Side-chain swaps in a minibinder against a Paraburkholderia DUF3757 protein

A site made of greasy strand residues bordered by polar, partly basic loops poses a mixed chemical problem: a binder has to cover the hydrocarbon without stranding charges or backbone groups away from water. That was the task for a 91-residue helical minibinder against a DUF3757 domain-containing protein from Paraburkholderia. All structures and binding effects described here were computed, and none was measured in a laboratory.

The target sequence was: MKKSLFVLTLALGASYHVSAATFEGCPMRGEIKMAGSVYTATASDNEGIWLGIVKGPDEGSIKEFSSATFYPAQLDNAGTGQPALVKCSYELSRGGYVNLQYIPRSPLPALDLRDLNQWRRKNGPYNPDYYECTDPAAWRCRFLVVRPS

The starting binder was: SKDEELKELVHFVIEYLELEVPEFTRDKKRYKSKKIRNLIDDYLKGLRKEINFLKDKEKKDEKVDLQDLIKDLKKLAKMEDDAKDEIEREQ

Structure prediction before any mutation:
Amino acid sequence: MKKSLFVLTLALGASYHVSAATFEGCPMRGEIKMAGSVYTATASDNEGIWLGIVKGPDEGSIKEFSSATFYPAQLDNAGTGQPALVKCSYELSRGGYVNLQYIPRSPLPALDLRDLNQWRRKNGPYNPDYYECTDPAAWRCRFLVVRPS
Amino acid sequence: SKDEELKELVHFVIEYLELEVPEFTRDKKRYKSKKIRNLIDDYLKGLRKEINFLKDKEKKDEKVDLQDLIKDLKKLAKMEDDAKDEIEREQ
């Protein structure tokens, strides 16, 4: 019974292509904690953190979400290189901006924008392309997090 | 507990800094300017030093003072900005 349950669980996982796919989005203003120049929010699935650091003097509390930027992974054929990155930009109450970067818990998941209409492709002359979300509601700038099983 | 939360923060800071290393190693290759390359090298050296320091604390299960961590991160952010500012000046 217990061994059969274990085997069945593995088979179901393979069947679902790692049923660990979840959505993550830019943290809402009220979810962001500030300590000096460090801004943090827990990822919505508790499997990561949003982290931003401002170099200058204390520029205040989060005033307003501005935009999100998604940089696709830049991996070679061996899977080596830069993983995908997501940054969420916020205006601060005393002026200036802070970018919170999504830092997932290891092992690193794949991040994807599959079928999300909030993102617009931006084309740089020097590659790679990146994507921008300017929705006024931070939580609507979201992406898919696909974790290995 | 608050001690466990700080430990988690340190862990994620290590991962954040480790993501910066390959990015700026690649960026260094894009520039011929000795000044830009030296600024990137200073940042990379600072990144690796902080990563090693935090990993040692994590291995020994020693506490990291939050204000000291913030000070270190602000110093690294300044090094990063100095490199980026010089890149923008020379474009």

In the starting model, the binder's first helix lay across target residues Ile49, Leu51, Ile53 and Ile103, while its third helix met Ser37, Ile53 and Lys55. Each mutant was made from the working design, meaning the best one up to that point, and compared with it.

The first swap was F12G, at a helix 1 phenylalanine that rested against the target's Gly48, Ile49, Ile103 and Arg105. Set beside the working design, this mutant was predicted to bind more weakly, and it was dropped. No reliable bound arrangement emerged. Glycine has no side chain to cover that patch and also tends to loosen helices, so both effects may have contributed.

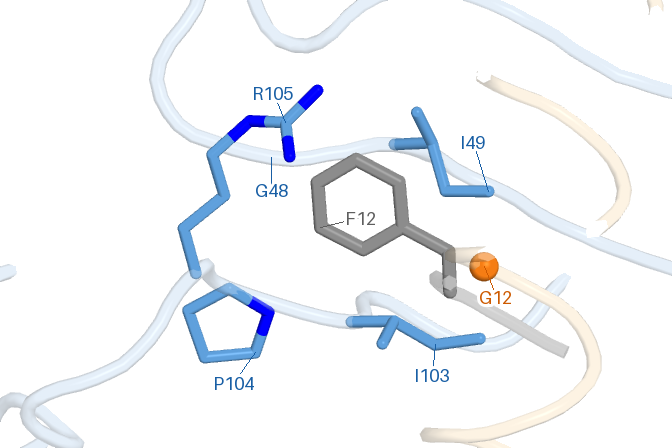
F12G near target Gly48, Ile49, Ile103 and Arg105, with the old side chain in gray, the new residue in orange and the target's residues in blue. Here and below, any dashes link polar atoms that lie close in one sampled model; the description keeps to bonds found in a majority of the models.

In helix 3, E80R replaced a glutamate that had no consistent contact with the target. What followed for predicted binding was a large enhancement, and the swap was kept. Arg80 donated a hydrogen bond to the backbone of target Ile53, probably because arginine offers reach and donor groups that glutamate lacks. Binder Ala77 also settled against target Ile53 and Val54. These gains apparently outweighed the loss of binder Asp81's salt bridge to target Lys55 and the approach of binder Lys84 to the like-charged target Lys87.

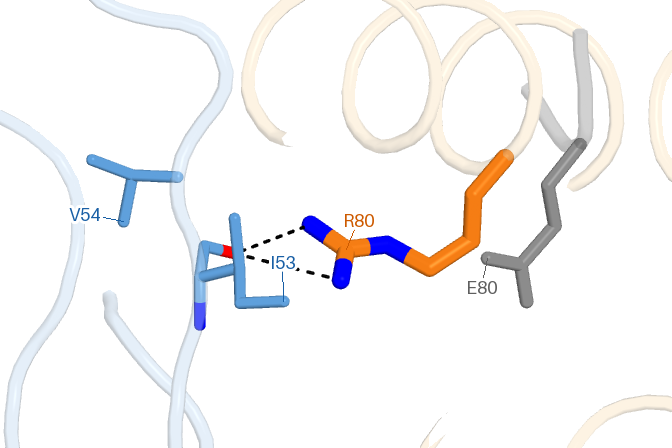
E80R beside target Ile53 and Val54.

Binder Glu8 formed a salt bridge with target Arg105. Shortening it with E8D had essentially no effect on modelled binding, so glutamate stayed. Asp8 made the same bridge, suggesting that the flexible arginine could meet either acid.

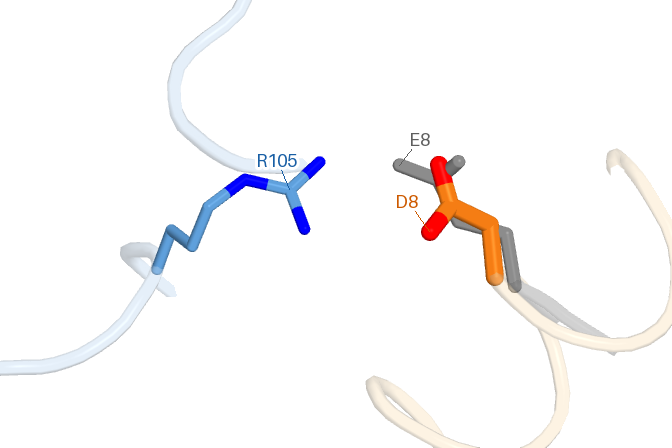
E8D with target Arg105.

V13E put an acid in place of a helix 1 valine that only grazed target Leu51. Compared with the working design, the mutant was expected to bind far more weakly, and valine was retained. The model could not place this binder with confidence, leaving no contacts to interpret. A likely explanation is that a longer, charged side chain fitted poorly against a nonpolar surface, where it would have had to shed water.

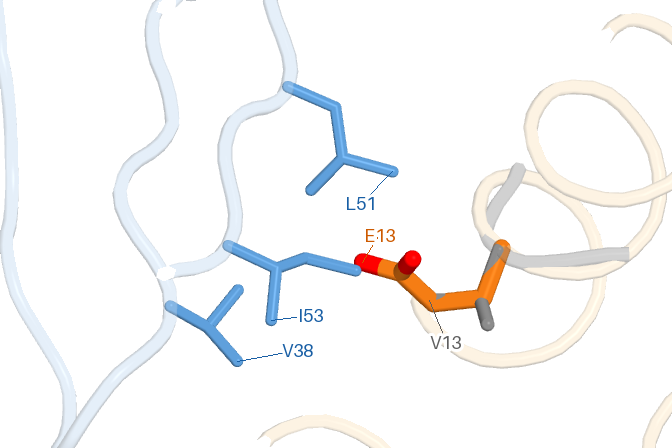
V13E laid onto the earlier design's pose, near target Val38, Leu51 and Ile53.

The binder was next changed by I70T, where the helix 3 isoleucine leaned on target Ala35. The computed result was impaired binding, and the swap was set aside. Thr70 touched target Gly36 instead. Threonine is branched like isoleucine but smaller and more polar, so it probably made a poorer partner for the alanine's methyl group.

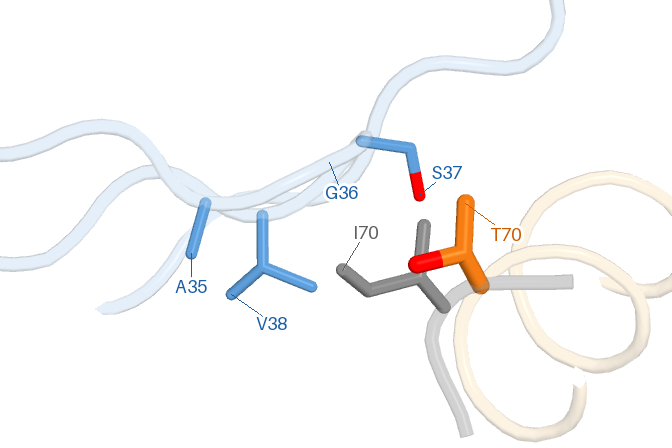
I70T alongside target Ala35, Gly36, Ser37 and Val38.

V13F exchanged the valine that brushed target Leu51 for an aromatic ring. It greatly weakened predicted binding and was not kept. Phe13 reached target Val38, Leu51 and Ile53, but binder Ile70 lost its contact with target Ala35. The ring may have wedged into a space too small for it and disturbed the neighboring packing. Together with the glutamate result, this suggested that position 13 suited a compact nonpolar residue, even though a larger one touched more of the target.

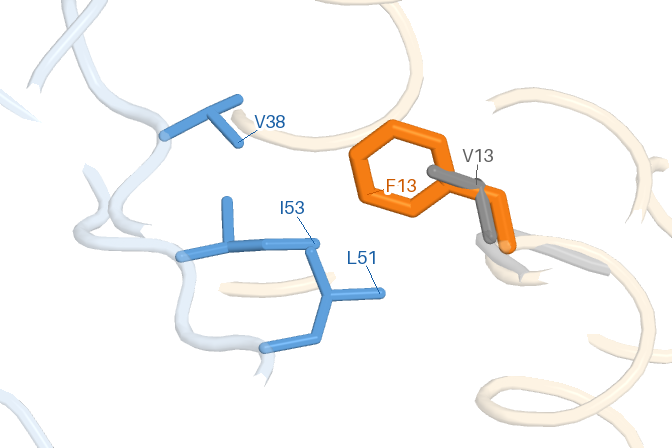
V13F with target Val38, Leu51 and Ile53.

K74R traded one positive side chain for another in helix 3, where the lysine lay against target Ser37 and Lys55. Against the working design, the mutant was predicted to bind more tightly, and Arg74 was carried forward with Arg80. The arginine stretched along target Lys55, Gly56 and Pro57. Since the charge was unchanged, the gain plausibly came from its length and its flat guanidinium group, which can lie closely against a loop.

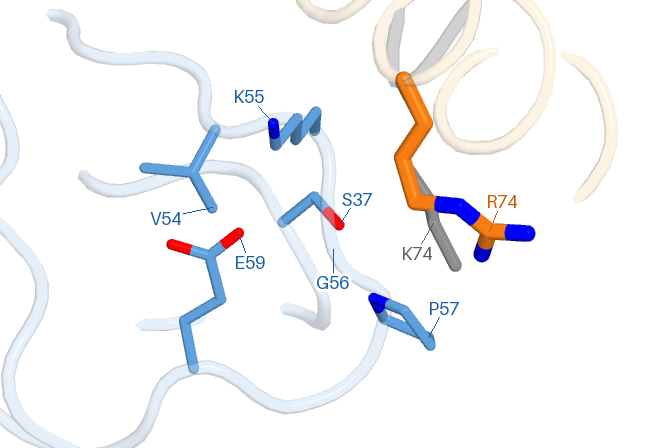
K74R near target Ser37, Lys55, Gly56 and Pro57.

E8D was then applied to this updated binder, in which Glu8 still paired with target Arg105. The calculation showed no net effect on binding, and Glu8 again remained. Aspartate preserved the salt bridge, so the length of the acid seemed unimportant in either background.

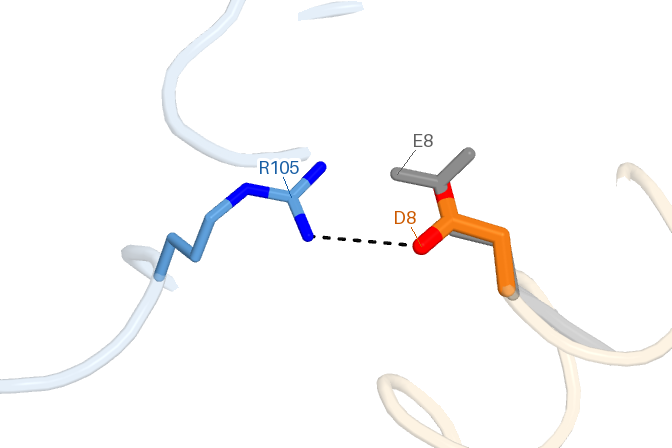
E8D and the target's Arg105.

F12V put a branched aliphatic residue where the ring covered target Gly48, Ile49, Ile103 and Arg105. The swap weakened modelled binding and was discarded. Val12 still touched both isoleucines but no longer reached Gly48 or Arg105. The binder also lost the bridge from Glu8 to target Arg105 and the contact from Ile70 to target Ala35. As with glycine, the side chain was probably too small to span the patch.

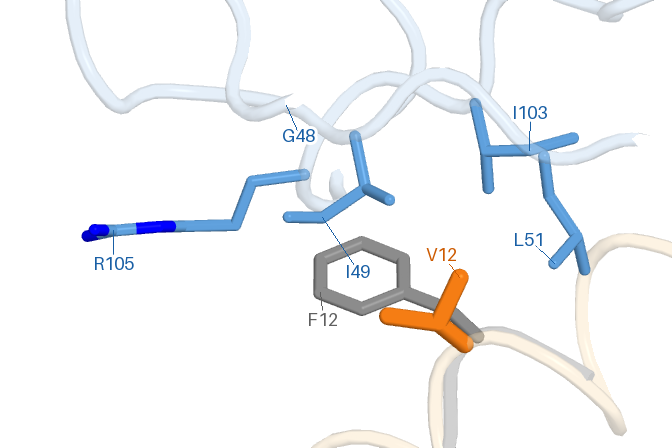
F12V among target Gly48, Ile49, Leu51, Ile103 and Arg105.

A77W changed a helix 3 alanine that sat against target Ile53, Val54 and Lys55. Relative to the working design, predicted binding was far weaker, so alanine stayed. The mutant gave no trustworthy docked structure. Where a methyl group already reached the target, there was presumably no room for an indole without pushing the helix away.

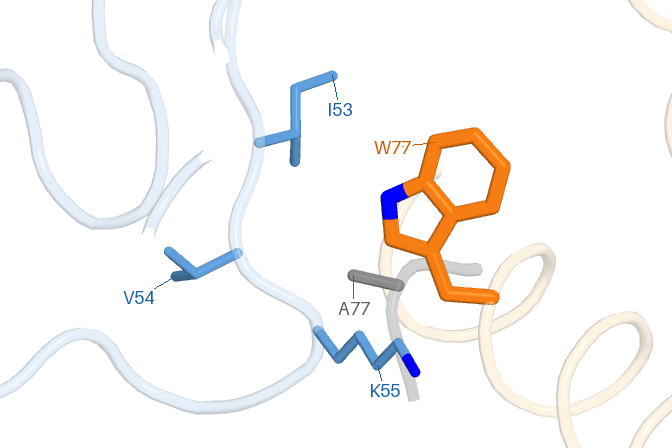
A77W with target Ile53, Val54 and Lys55.

Toward the end of helix 1, D27I replaced an aspartate that made no lasting contact with the target. The predicted consequence was enhanced binding, and Ile27 joined the working design. It packed against target Tyr126, whose ring likely favored a hydrocarbon neighbor over a carboxylate. Binder Arg30 meanwhile gave up its packing on that tyrosine, hydrogen bonded to the backbone of target Gly124 and Pro125, and rested on Pro128. Some of the benefit may have come from this rearrangement.

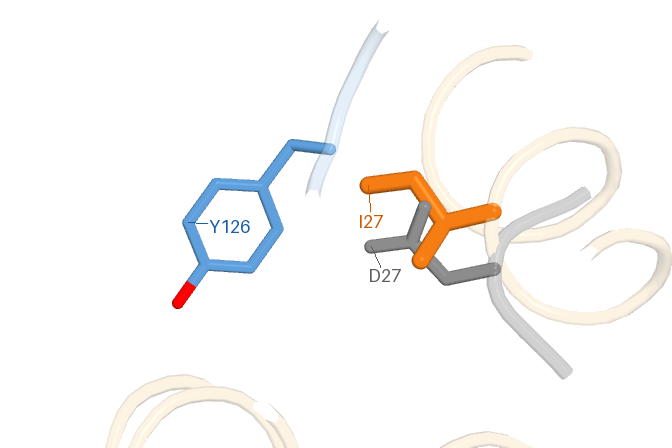
D27I next to target Tyr126.

By this stage, binder Arg74 hydrogen bonded to target Ser37 and lay against Ser37, Lys55, Gly56 and Pro57. R74L sharply weakened computed binding, and arginine was retained. Leu74 touched only Lys55 and Gly56. Being shorter and unable to form a side-chain hydrogen bond, it apparently could not span this polar edge. Of the three residues seen here, only arginine reached target Pro57.

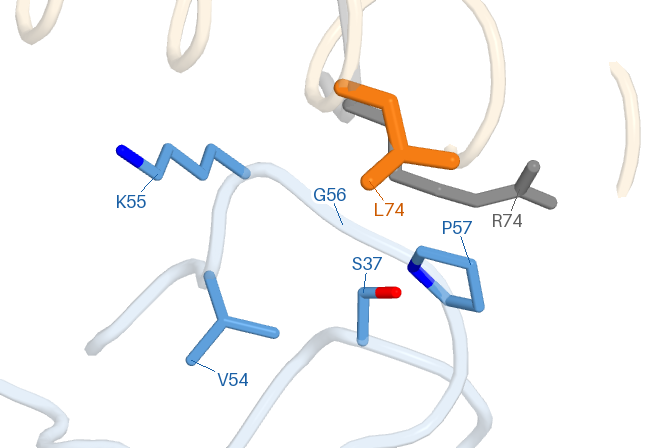
R74L near target Ser37, Lys55, Gly56 and Pro57.

D81P altered a helix 3 aspartate that touched target Lys55. Next to the working design, this mutant was expected to bind much more weakly, and it was dropped. Pro81 had no stable target contact, and the changes spread widely. Binder Glu15 left target Ile103, and binder Tyr31 lost its hydrogen bond to target Pro125. Binder Arg30 shifted from target Pro128 to Tyr126, while binder Ile70 picked up target Val38. Proline lacks the backbone NH that a helix needs, so it may have bent helix 3 and reseated the binder.

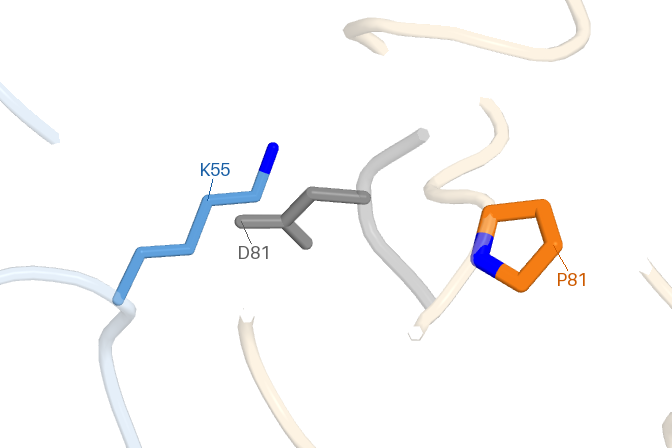
D81P beside target Lys55.

In the loop after helix 1, Y31M replaced the tyrosine that hydrogen bonded to the backbone of target Pro125. What followed was no appreciable change in predicted binding, and Tyr31 stayed. Met31 did not engage the target consistently. Binder Lys84 also lost a backbone hydrogen bond to target Tyr126, and binder Glu88 stopped packing on that ring. The contacts did not explain the even result, though such peripheral interactions may simply have been worth little.

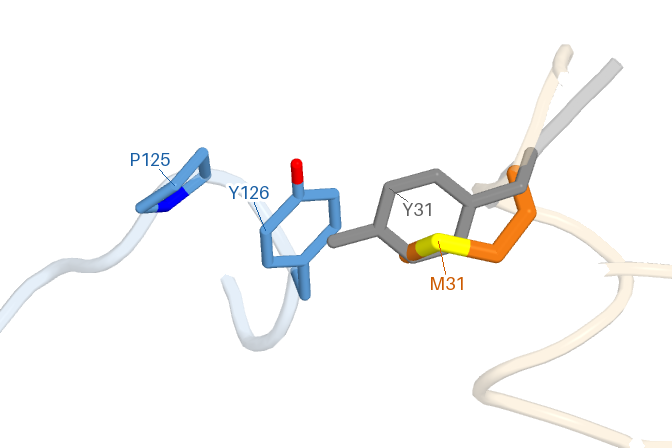
Y31M with target Pro125 and Tyr126.

Binder Tyr16, in the middle of helix 1, lay over target Leu51, Ile53, Gln101 and Ile103. Y16E severely weakened modelled binding and was not adopted. No convincing complex was predicted. The swap removed a broad ring and presented a charge to a mostly nonpolar surface, and either could have been costly.

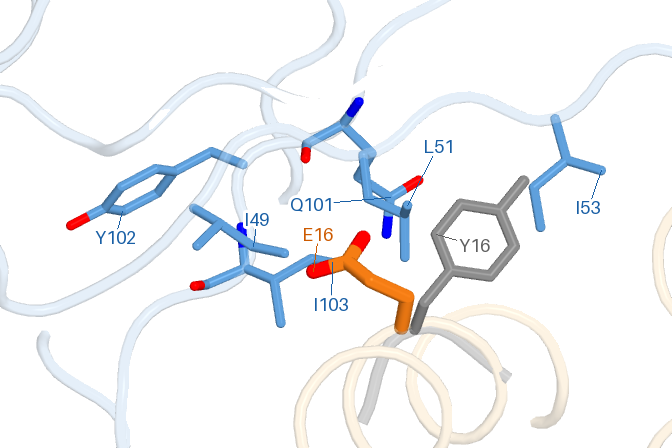
Y16E laid onto the earlier design's pose, near target Leu51, Ile53, Gln101 and Ile103.

Y16F removed the hydroxyl from that same tyrosine on target Leu51, Ile53, Gln101 and Ile103. The mutant and the working design were predicted to bind about equally, so tyrosine remained. Phe16 covered the same residues, and binder Arg26 gained a hydrogen bond to target Asn127 without evident benefit. Read alongside the glutamate mutant, this pointed to the ring as the useful part of Tyr16.

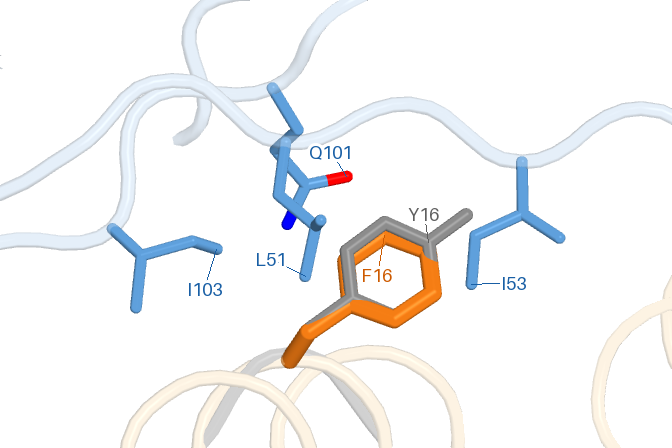
Y16F with target Leu51, Ile53, Gln101 and Ile103.

The best design overall combined E80R, K74R and D27I. It was predicted to bind far better than the starting binder, and its interface was modelled with confidence.

Its sequence was: SKDEELKELVHFVIEYLELEVPEFTRIKKRYKSKKIRNLIDDYLKGLRKEINFLKDKEKKDEKVDLQDLIKDLRKLAKMRDDAKDEIEREQ

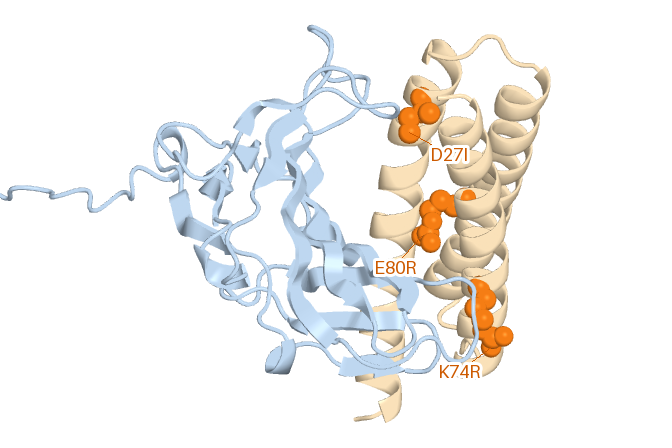
The whole final complex, with the target in pale blue, the binder in pale orange and the side chains that differ from the start as orange spheres.

For this target, the predictions favored aromatic rings at binder positions 12 and 16 over the strand surface formed by target Ile49, Leu51, Ile53 and Ile103, with either tyrosine or phenylalanine serving at 16. Around them, they favored compact nonpolar residues at binder positions 13 and 77, isoleucine at 70 near target Ala35, and isoleucine at 27 against target Tyr126. Arginine was preferred at binder position 80, where it reached the backbone of target Ile53, and at 74, where it spanned target Ser37 and the loop from Lys55 to Pro57.

Either acid served at binder position 8 opposite target Arg105, and position 31 tolerated methionine. The changes to avoid, as far as the predictions went, were shrinking Phe12, putting an acid at 13 or 16, adding bulk at 13 or 77, trading down to threonine at 70 or leucine at 74, and placing proline in helix 3 at 81.